The starting design is an antibody Fv set against a largely helical patch of a DUF3717 domain-containing protein from Burkholderiales. All structures and binding outcomes described here are computed, and none has been measured.

Target: MELTVIQIESAINYWRNRSPATGDELRLCPQASALGGTYARMIYEHRSTVLLDEMDSTARDAWHVFQTACSAV

Starting design: VH: EVQLVQSGAEVKKPGSSVKVSCKASGGTFNSYLASWVRQAPGQGLEWMGAIVLLIDDTNYAQKFQGRVTITADESTSTAYMELSSLRSEDTAVYYCARSPEGGGPLGYWGQGTLVTVSS VL: NFMLTQPHSVSESPGKTVTISCTRSSGSIGSKYVQWYQQRPGSAPTTVIYEDSKRLSGVPDRFSGSIDSSSNSASLTISGLKTEDEADYYCQSVDYSTENEIFGGGTKLTVL

Predicted starting complex, target first:
């Protein structure tokens, strides 16, 4: 139920790698942007973990897609 | 083992700018947050702003909006804070503080940089 | 932003226990959001407590932190006071809406 900063970082990098470069370094895909919001909040608040239930639904769904991709047998 | 080393003290005239550096050295260190806090003589700690390094996200206290710029150079493990349009009330010791890899507390504090603004 | 209010000063004798309060003015103080910093005279601040009650590595276990949700406050408690504990202590939390770090005004601890 708890996710670490490193796990969120990995999910952000997964989504960044799936998104084509658009030449706008400030623009992220919706999934990376939502996970980025969770990440920033954790970092500013000096927290090392977040509860999955504390995340907004876009970020949570983005995490589950990443988790499924990493768990593929 | 990891130490944050800040640039030396500076004396500035009103209306000028100052840029303070904060370099991490010693051991392996991946910083996730660089935060800047100042302390005027005899006063408490005042947060100025911070940068979240992975996503290059900056956040500034309202008091400093428009005058402060926080940047980082990951290749040199250095964070920077630039304050423009200096006034005498900006005379303070400026501290950087950084979080370790994986988030969590500001476990690393620089030695402080005295900036004196005098006419 | 909310404010964090601390007593301006506290004092106590060596070997005794002191508690420094930190009260949040608006919104819930929550859980896992409060840090405590120590600043000895002439020195940079150091972090002693994070996430309300976790000690940074190397901080003696006589330092403890707690939350009282009914008074919307955090507390730093130092037992077995030593003269080396004489310092300024700051609480800190983050405003969710702005993600700004909010510091308390600081408390000067004197060990008499």

Residues are numbered sequentially along each chain, not by an antibody scheme. Heavy-chain CDR-H1 and CDR-H2 cover a hydrophobic surface formed by target Y39, I43 and Y44, with target E9 at its edge. The light chain meets the more polar stretch around target R41, E45, H46 and R47, and CDR-H3 also reaches target H46. Each candidate is made from and compared with the reference, the best design up to that point.

The first candidate, heavy-chain D57E, lengthens a CDR-H2 aspartate that hydrogen-bonds to target Y44 through both backbone and side chain. Predicted binding is reduced. The complex cannot be modelled reliably, but since the charge is preserved, the extra methylene probably upsets the hydrogen-bond geometry.

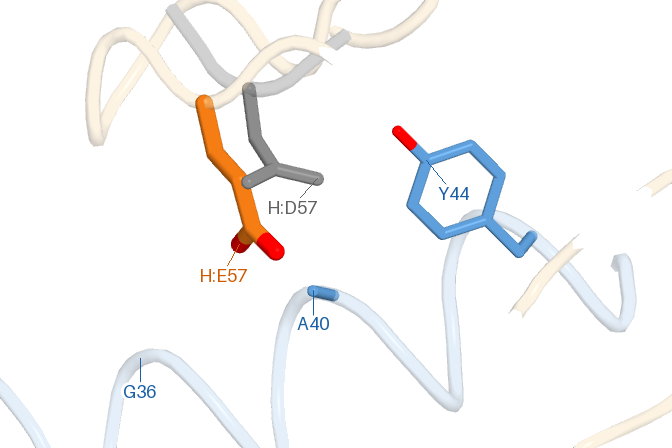
Heavy-chain D57E near target G36, A40 and Y44, with the old side chain gray, the new one orange and target residues blue. Here and below, any dashes link polar atoms that lie close in one sampled model; the text goes by what most predictions agree on, which may be fewer bonds.

Light-chain V94K replaces a CDR-L3 valine that rests against target E45. This candidate is predicted to bind worse, and its placement is uncertain. Although a lysine might pair with the glutamate, the site may suit a compact side chain better than a long, charged one.

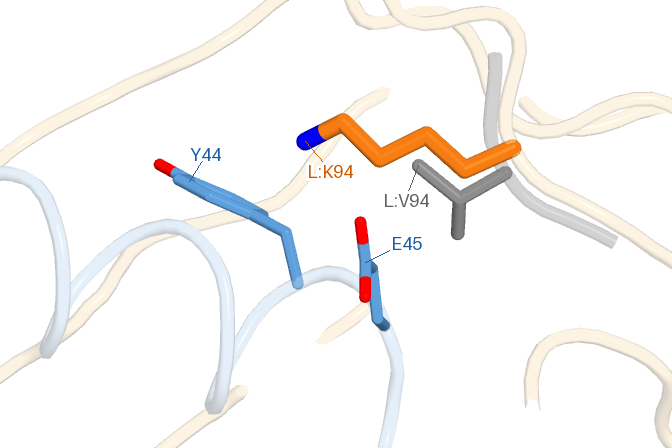
Light-chain V94K beside target Y44 and E45.

In CDR-H3, heavy-chain G104R puts arginine in place of a glycine that only grazes target H46, R47 and S48. Predicted binding is greatly improved, and the candidate becomes the reference. The backbone of the new residue hydrogen-bonds to target H46, so the gain may reflect a better-set loop more than the added charge. The interface also shifts: heavy-chain Y32 loses its hydrogen bond to target E9, light-chain K32 its salt bridge to target E2, and light-chain Q35 its contact with target H46, while light-chain E99 approaches the like-charged target E45.

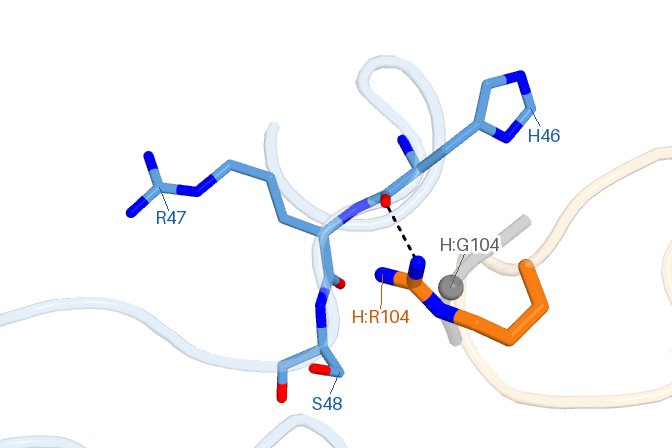
Heavy-chain G104R with target H46, R47 and S48.

Light-chain E99W changes that glutamate, which lies against target R41 and Y44 as well as near E45. Predicted affinity is much lower, and no dependable binding mode emerges. Any relief of charge repulsion seems outweighed by placing a bulky aromatic ring in polar surroundings.

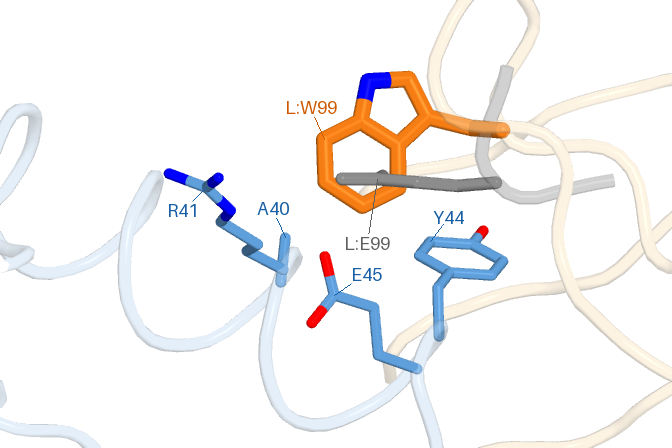
Light-chain E99W among target A40, R41, Y44 and E45.

Heavy-chain G103M adds a side chain to a CDR-H3 glycine in marginal contact with target I43, H46 and R47. The candidate comes out far behind in the prediction. Its contacts cannot be assigned, but the loop may need either glycine's backbone freedom or the room it leaves.

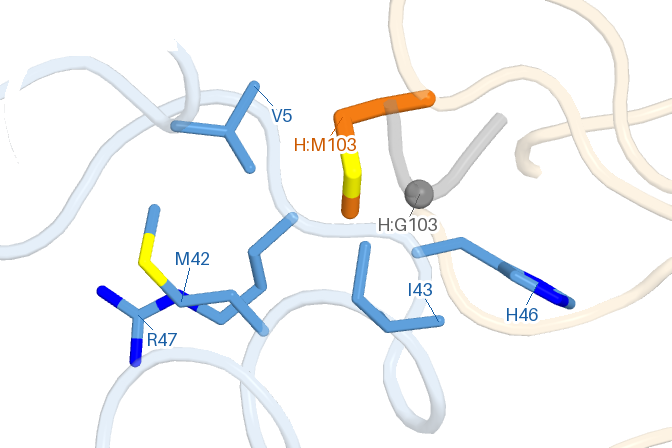
Heavy-chain G103M near target I43, H46 and R47.

Heavy-chain A50W enlarges a CDR-H2 alanine that just brushes target Y44. The modelled interaction gets much weaker, with no trustworthy arrangement of the partners. Tryptophan plausibly crowds the space that the target tyrosine occupies, so light contact need not mean spare room.

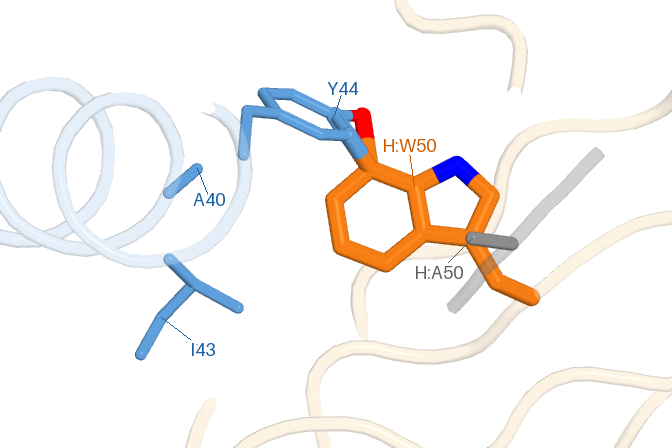
Heavy-chain A50W with target A40, I43 and Y44.

In the same loop, heavy-chain L54Y replaces a leucine lying against target E9 and Y39. Predicted binding is sharply reduced. The structure is too uncertain to show why, though a longer, rigid ring may not fit where the branched aliphatic side chain does.

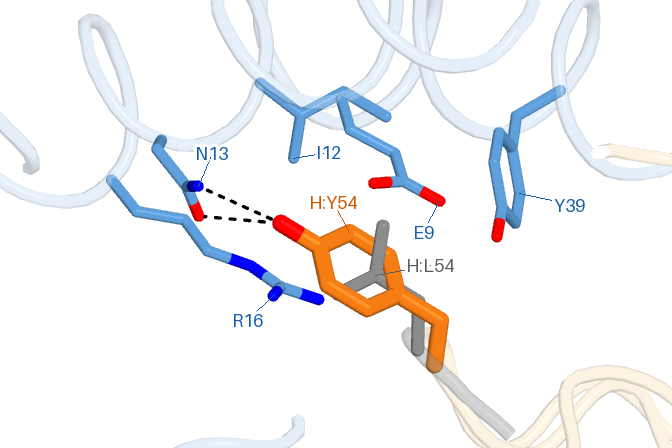
Heavy-chain L54Y near target E9, I12, N13, R16 and Y39.

Heavy-chain Y32R alters a CDR-H1 tyrosine that, in the reference, leans on target I43. Predicted affinity is higher, and the edit joins heavy-chain G104R in the reference. The arginine keeps the I43 contact, extends along target V5 and E9, and forms a salt bridge with E9. It probably suits this edge because its aliphatic stem covers hydrophobic residues while its tip meets an acid. Elsewhere, heavy-chain L54 gains contact with target I12 and a backbone hydrogen bond to target R16, and light-chain E99 settles against target E45.

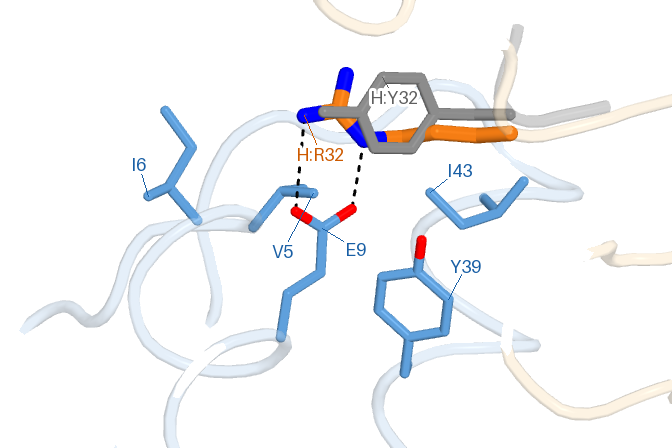
Heavy-chain Y32R with target V5, E9, Y39 and I43.

Heavy-chain R32G then removes the side chain that spans target V5, E9 and I43. The candidate comes out behind in the prediction, so arginine stays. The glycine backbone hydrogen-bonds to target Y39 and heavy-chain S31 bonds to target E9, while heavy-chain N59 loses its backbone hydrogen bond to target Y44. The new bonds apparently do not make up for the lost salt bridge and packing.

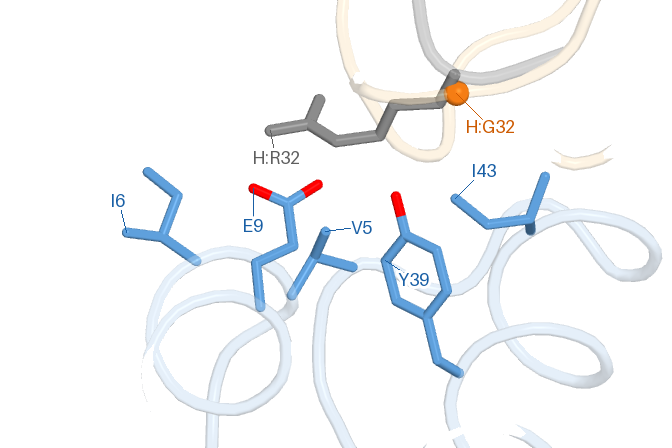
Heavy-chain R32G with target V5, E9, Y39 and I43.

At the adjacent position, heavy-chain L33Y replaces a leucine seated on target I43 and Y44. The modelled interaction gets weaker. Tyrosine keeps both contacts and reaches target H46, as does heavy-chain L106, but the backbone bond from heavy-chain N59 to target Y44 is again lost. The larger ring may gain surface at the expense of the fit around Y44.

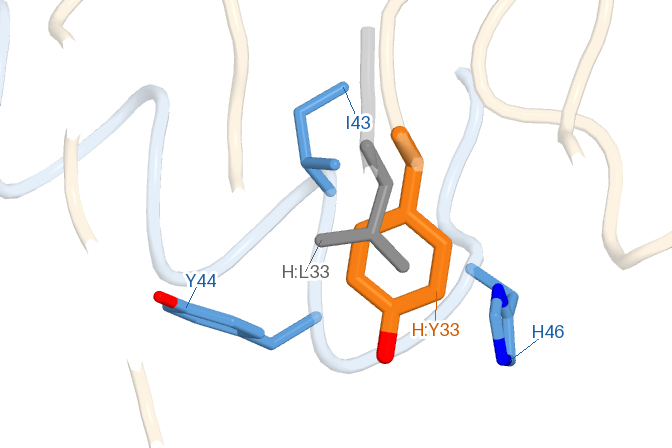
Heavy-chain L33Y beside target I43, Y44 and H46.

Heavy-chain L33M exchanges the same leucine, on target I43 and Y44, for an unbranched side chain. Predicted binding is essentially unchanged, and the reference keeps leucine. Methionine touches the same residues, suggesting that a hydrophobic side chain of moderate size is sufficient.

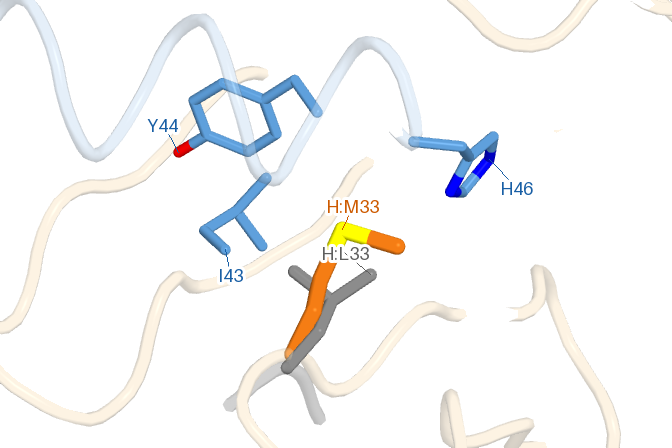
Heavy-chain L33M beside target I43, Y44 and H46.

Light-chain Y33F removes the hydroxyl from a CDR-L1 tyrosine that now only skims target H46. The candidate is predicted to bind about as well as the reference and is not retained. Phenylalanine lies against target R47, and the hydroxyl appears dispensable in this setting.

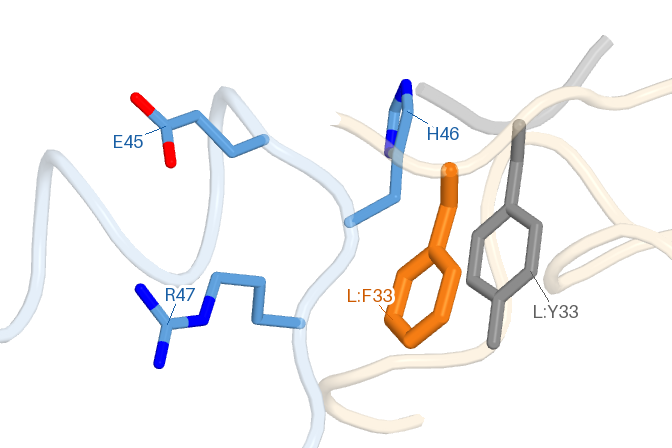
Light-chain Y33F near target E45, H46 and R47.

In CDR-L3, light-chain Y96S shrinks a tyrosine that makes glancing contact with target E45. Predicted binding is improved, and this candidate becomes the reference. Serine touches E45 just as lightly, so the contacts do not explain the gain. One possibility is that the loop settles more easily without a large, little-used ring.

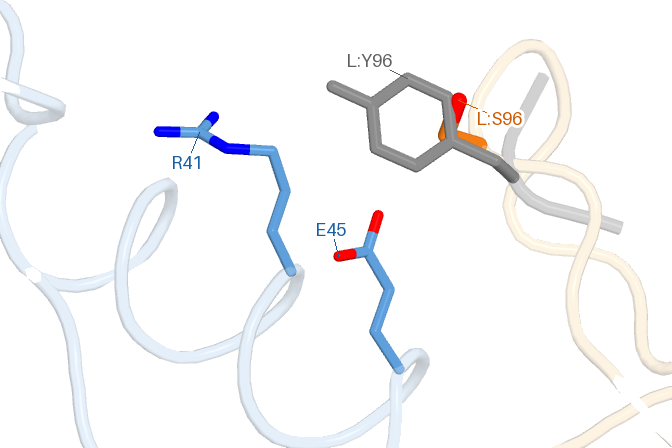
Light-chain Y96S with target R41 and E45.

Light-chain E99Y replaces the glutamate that sits against target Y44 and E45 despite sharing the latter's charge. Predicted affinity is lower. Tyrosine contacts target R41, Y44 and E45 and removes the like-charge pairing, so the contacts alone do not account for the loss. Taken with the tryptophan result, this suggests that aromatic bulk is less suitable here than a flexible, polar side chain.

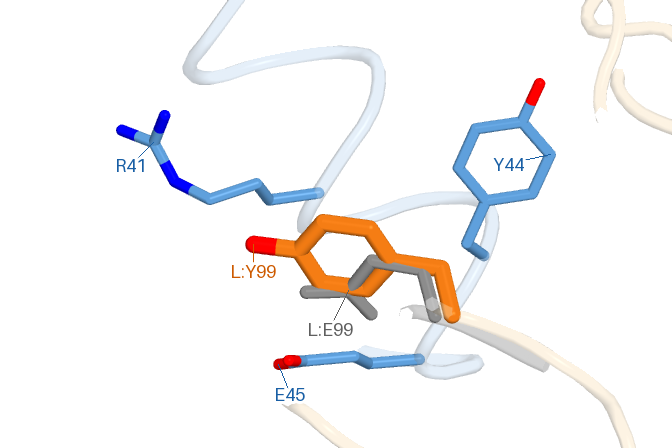
Light-chain E99Y among target R41, Y44 and E45.

Heavy-chain A34V enlarges a CDR-H1 residue with no persistent target contact. The prediction puts it about level with the reference, and alanine stays. Valine likewise makes no lasting contact, and although heavy-chain I55 now touches target I12, this brings no evident benefit.

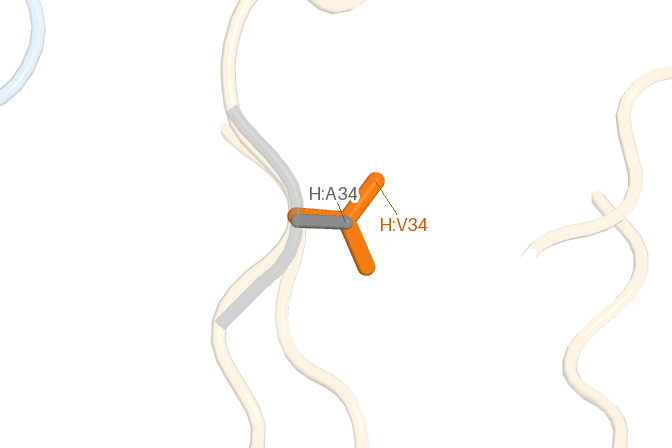
Heavy-chain A34V, with no target residue close enough to be drawn.

Heavy-chain P105A replaces a CDR-H3 proline resting on target H46. The modelled interaction is about as strong as before, and the edit is not carried forward. Alanine maintains the contact, which implies that the proline ring is not essential.

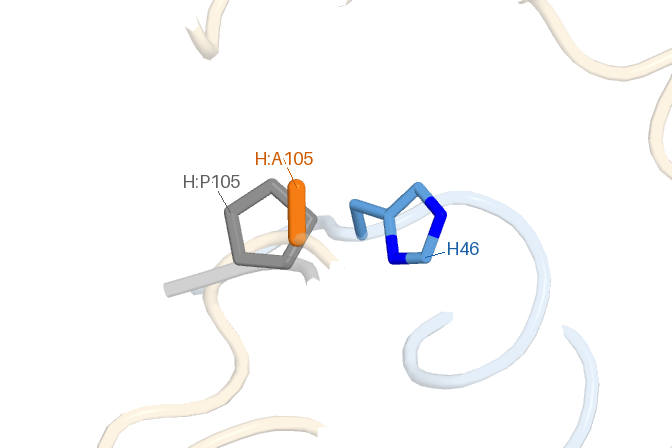
Heavy-chain P105A beside target H46.

The best design overall carries heavy-chain Y32R+G104R and light-chain Y96S. It is predicted to bind far better than the starting design, and its interface is modelled with confidence.

Final design: VH: EVQLVQSGAEVKKPGSSVKVSCKASGGTFNSRLASWVRQAPGQGLEWMGAIVLLIDDTNYAQKFQGRVTITADESTSTAYMELSSLRSEDTAVYYCARSPEGGRPLGYWGQGTLVTVSS VL: NFMLTQPHSVSESPGKTVTISCTRSSGSIGSKYVQWYQQRPGSAPTTVIYEDSKRLSGVPDRFSGSIDSSSNSASLTISGLKTEDEADYYCQSVDSSTENEIFGGGTKLTVL

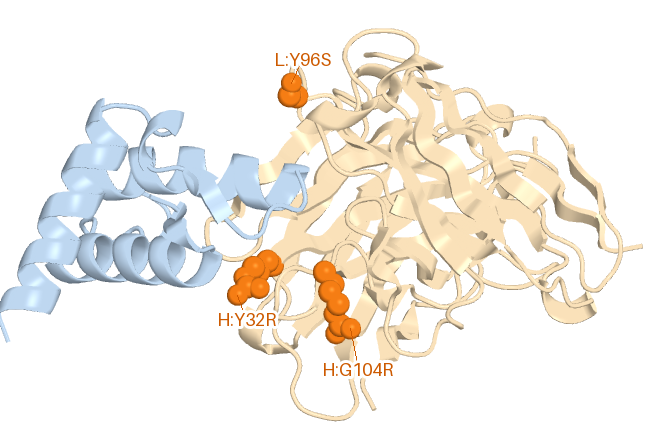
The whole final complex, with the target pale blue, the binder pale orange and side chains that differ from the start as orange spheres.

Against this target, the predictions favor a close fit over target Y39, I43 and Y44, supplied by the aliphatic heavy-chain L33, V52 and L54, with methionine an acceptable alternative at position 33. Heavy-chain D57 and N59 hold target Y44 through hydrogen bonds, and the shorter acid is preferred at position 57. At the edge of this patch, arginine at heavy-chain position 32 is favored over tyrosine or glycine, combining contact with target V5 and I43 with a salt bridge to E9.

Near target H46, the predictions favor glycine at heavy-chain position 103, arginine at 104 and either proline or alanine at 105. The role of that arginine may be indirect, since its hydrogen bond is not among the steady contacts of the final complex. Around target E45, which forms a salt bridge with light-chain K32, they favor compact valine at light-chain position 94, small serine at 96 and glutamate at 99. The changes to avoid are mostly added bulk: large aromatic rings at heavy-chain positions 33, 50 and 54 or light-chain position 99, methionine at heavy-chain position 103, and lysine at light-chain position 94, even though its charge appears to complement the target.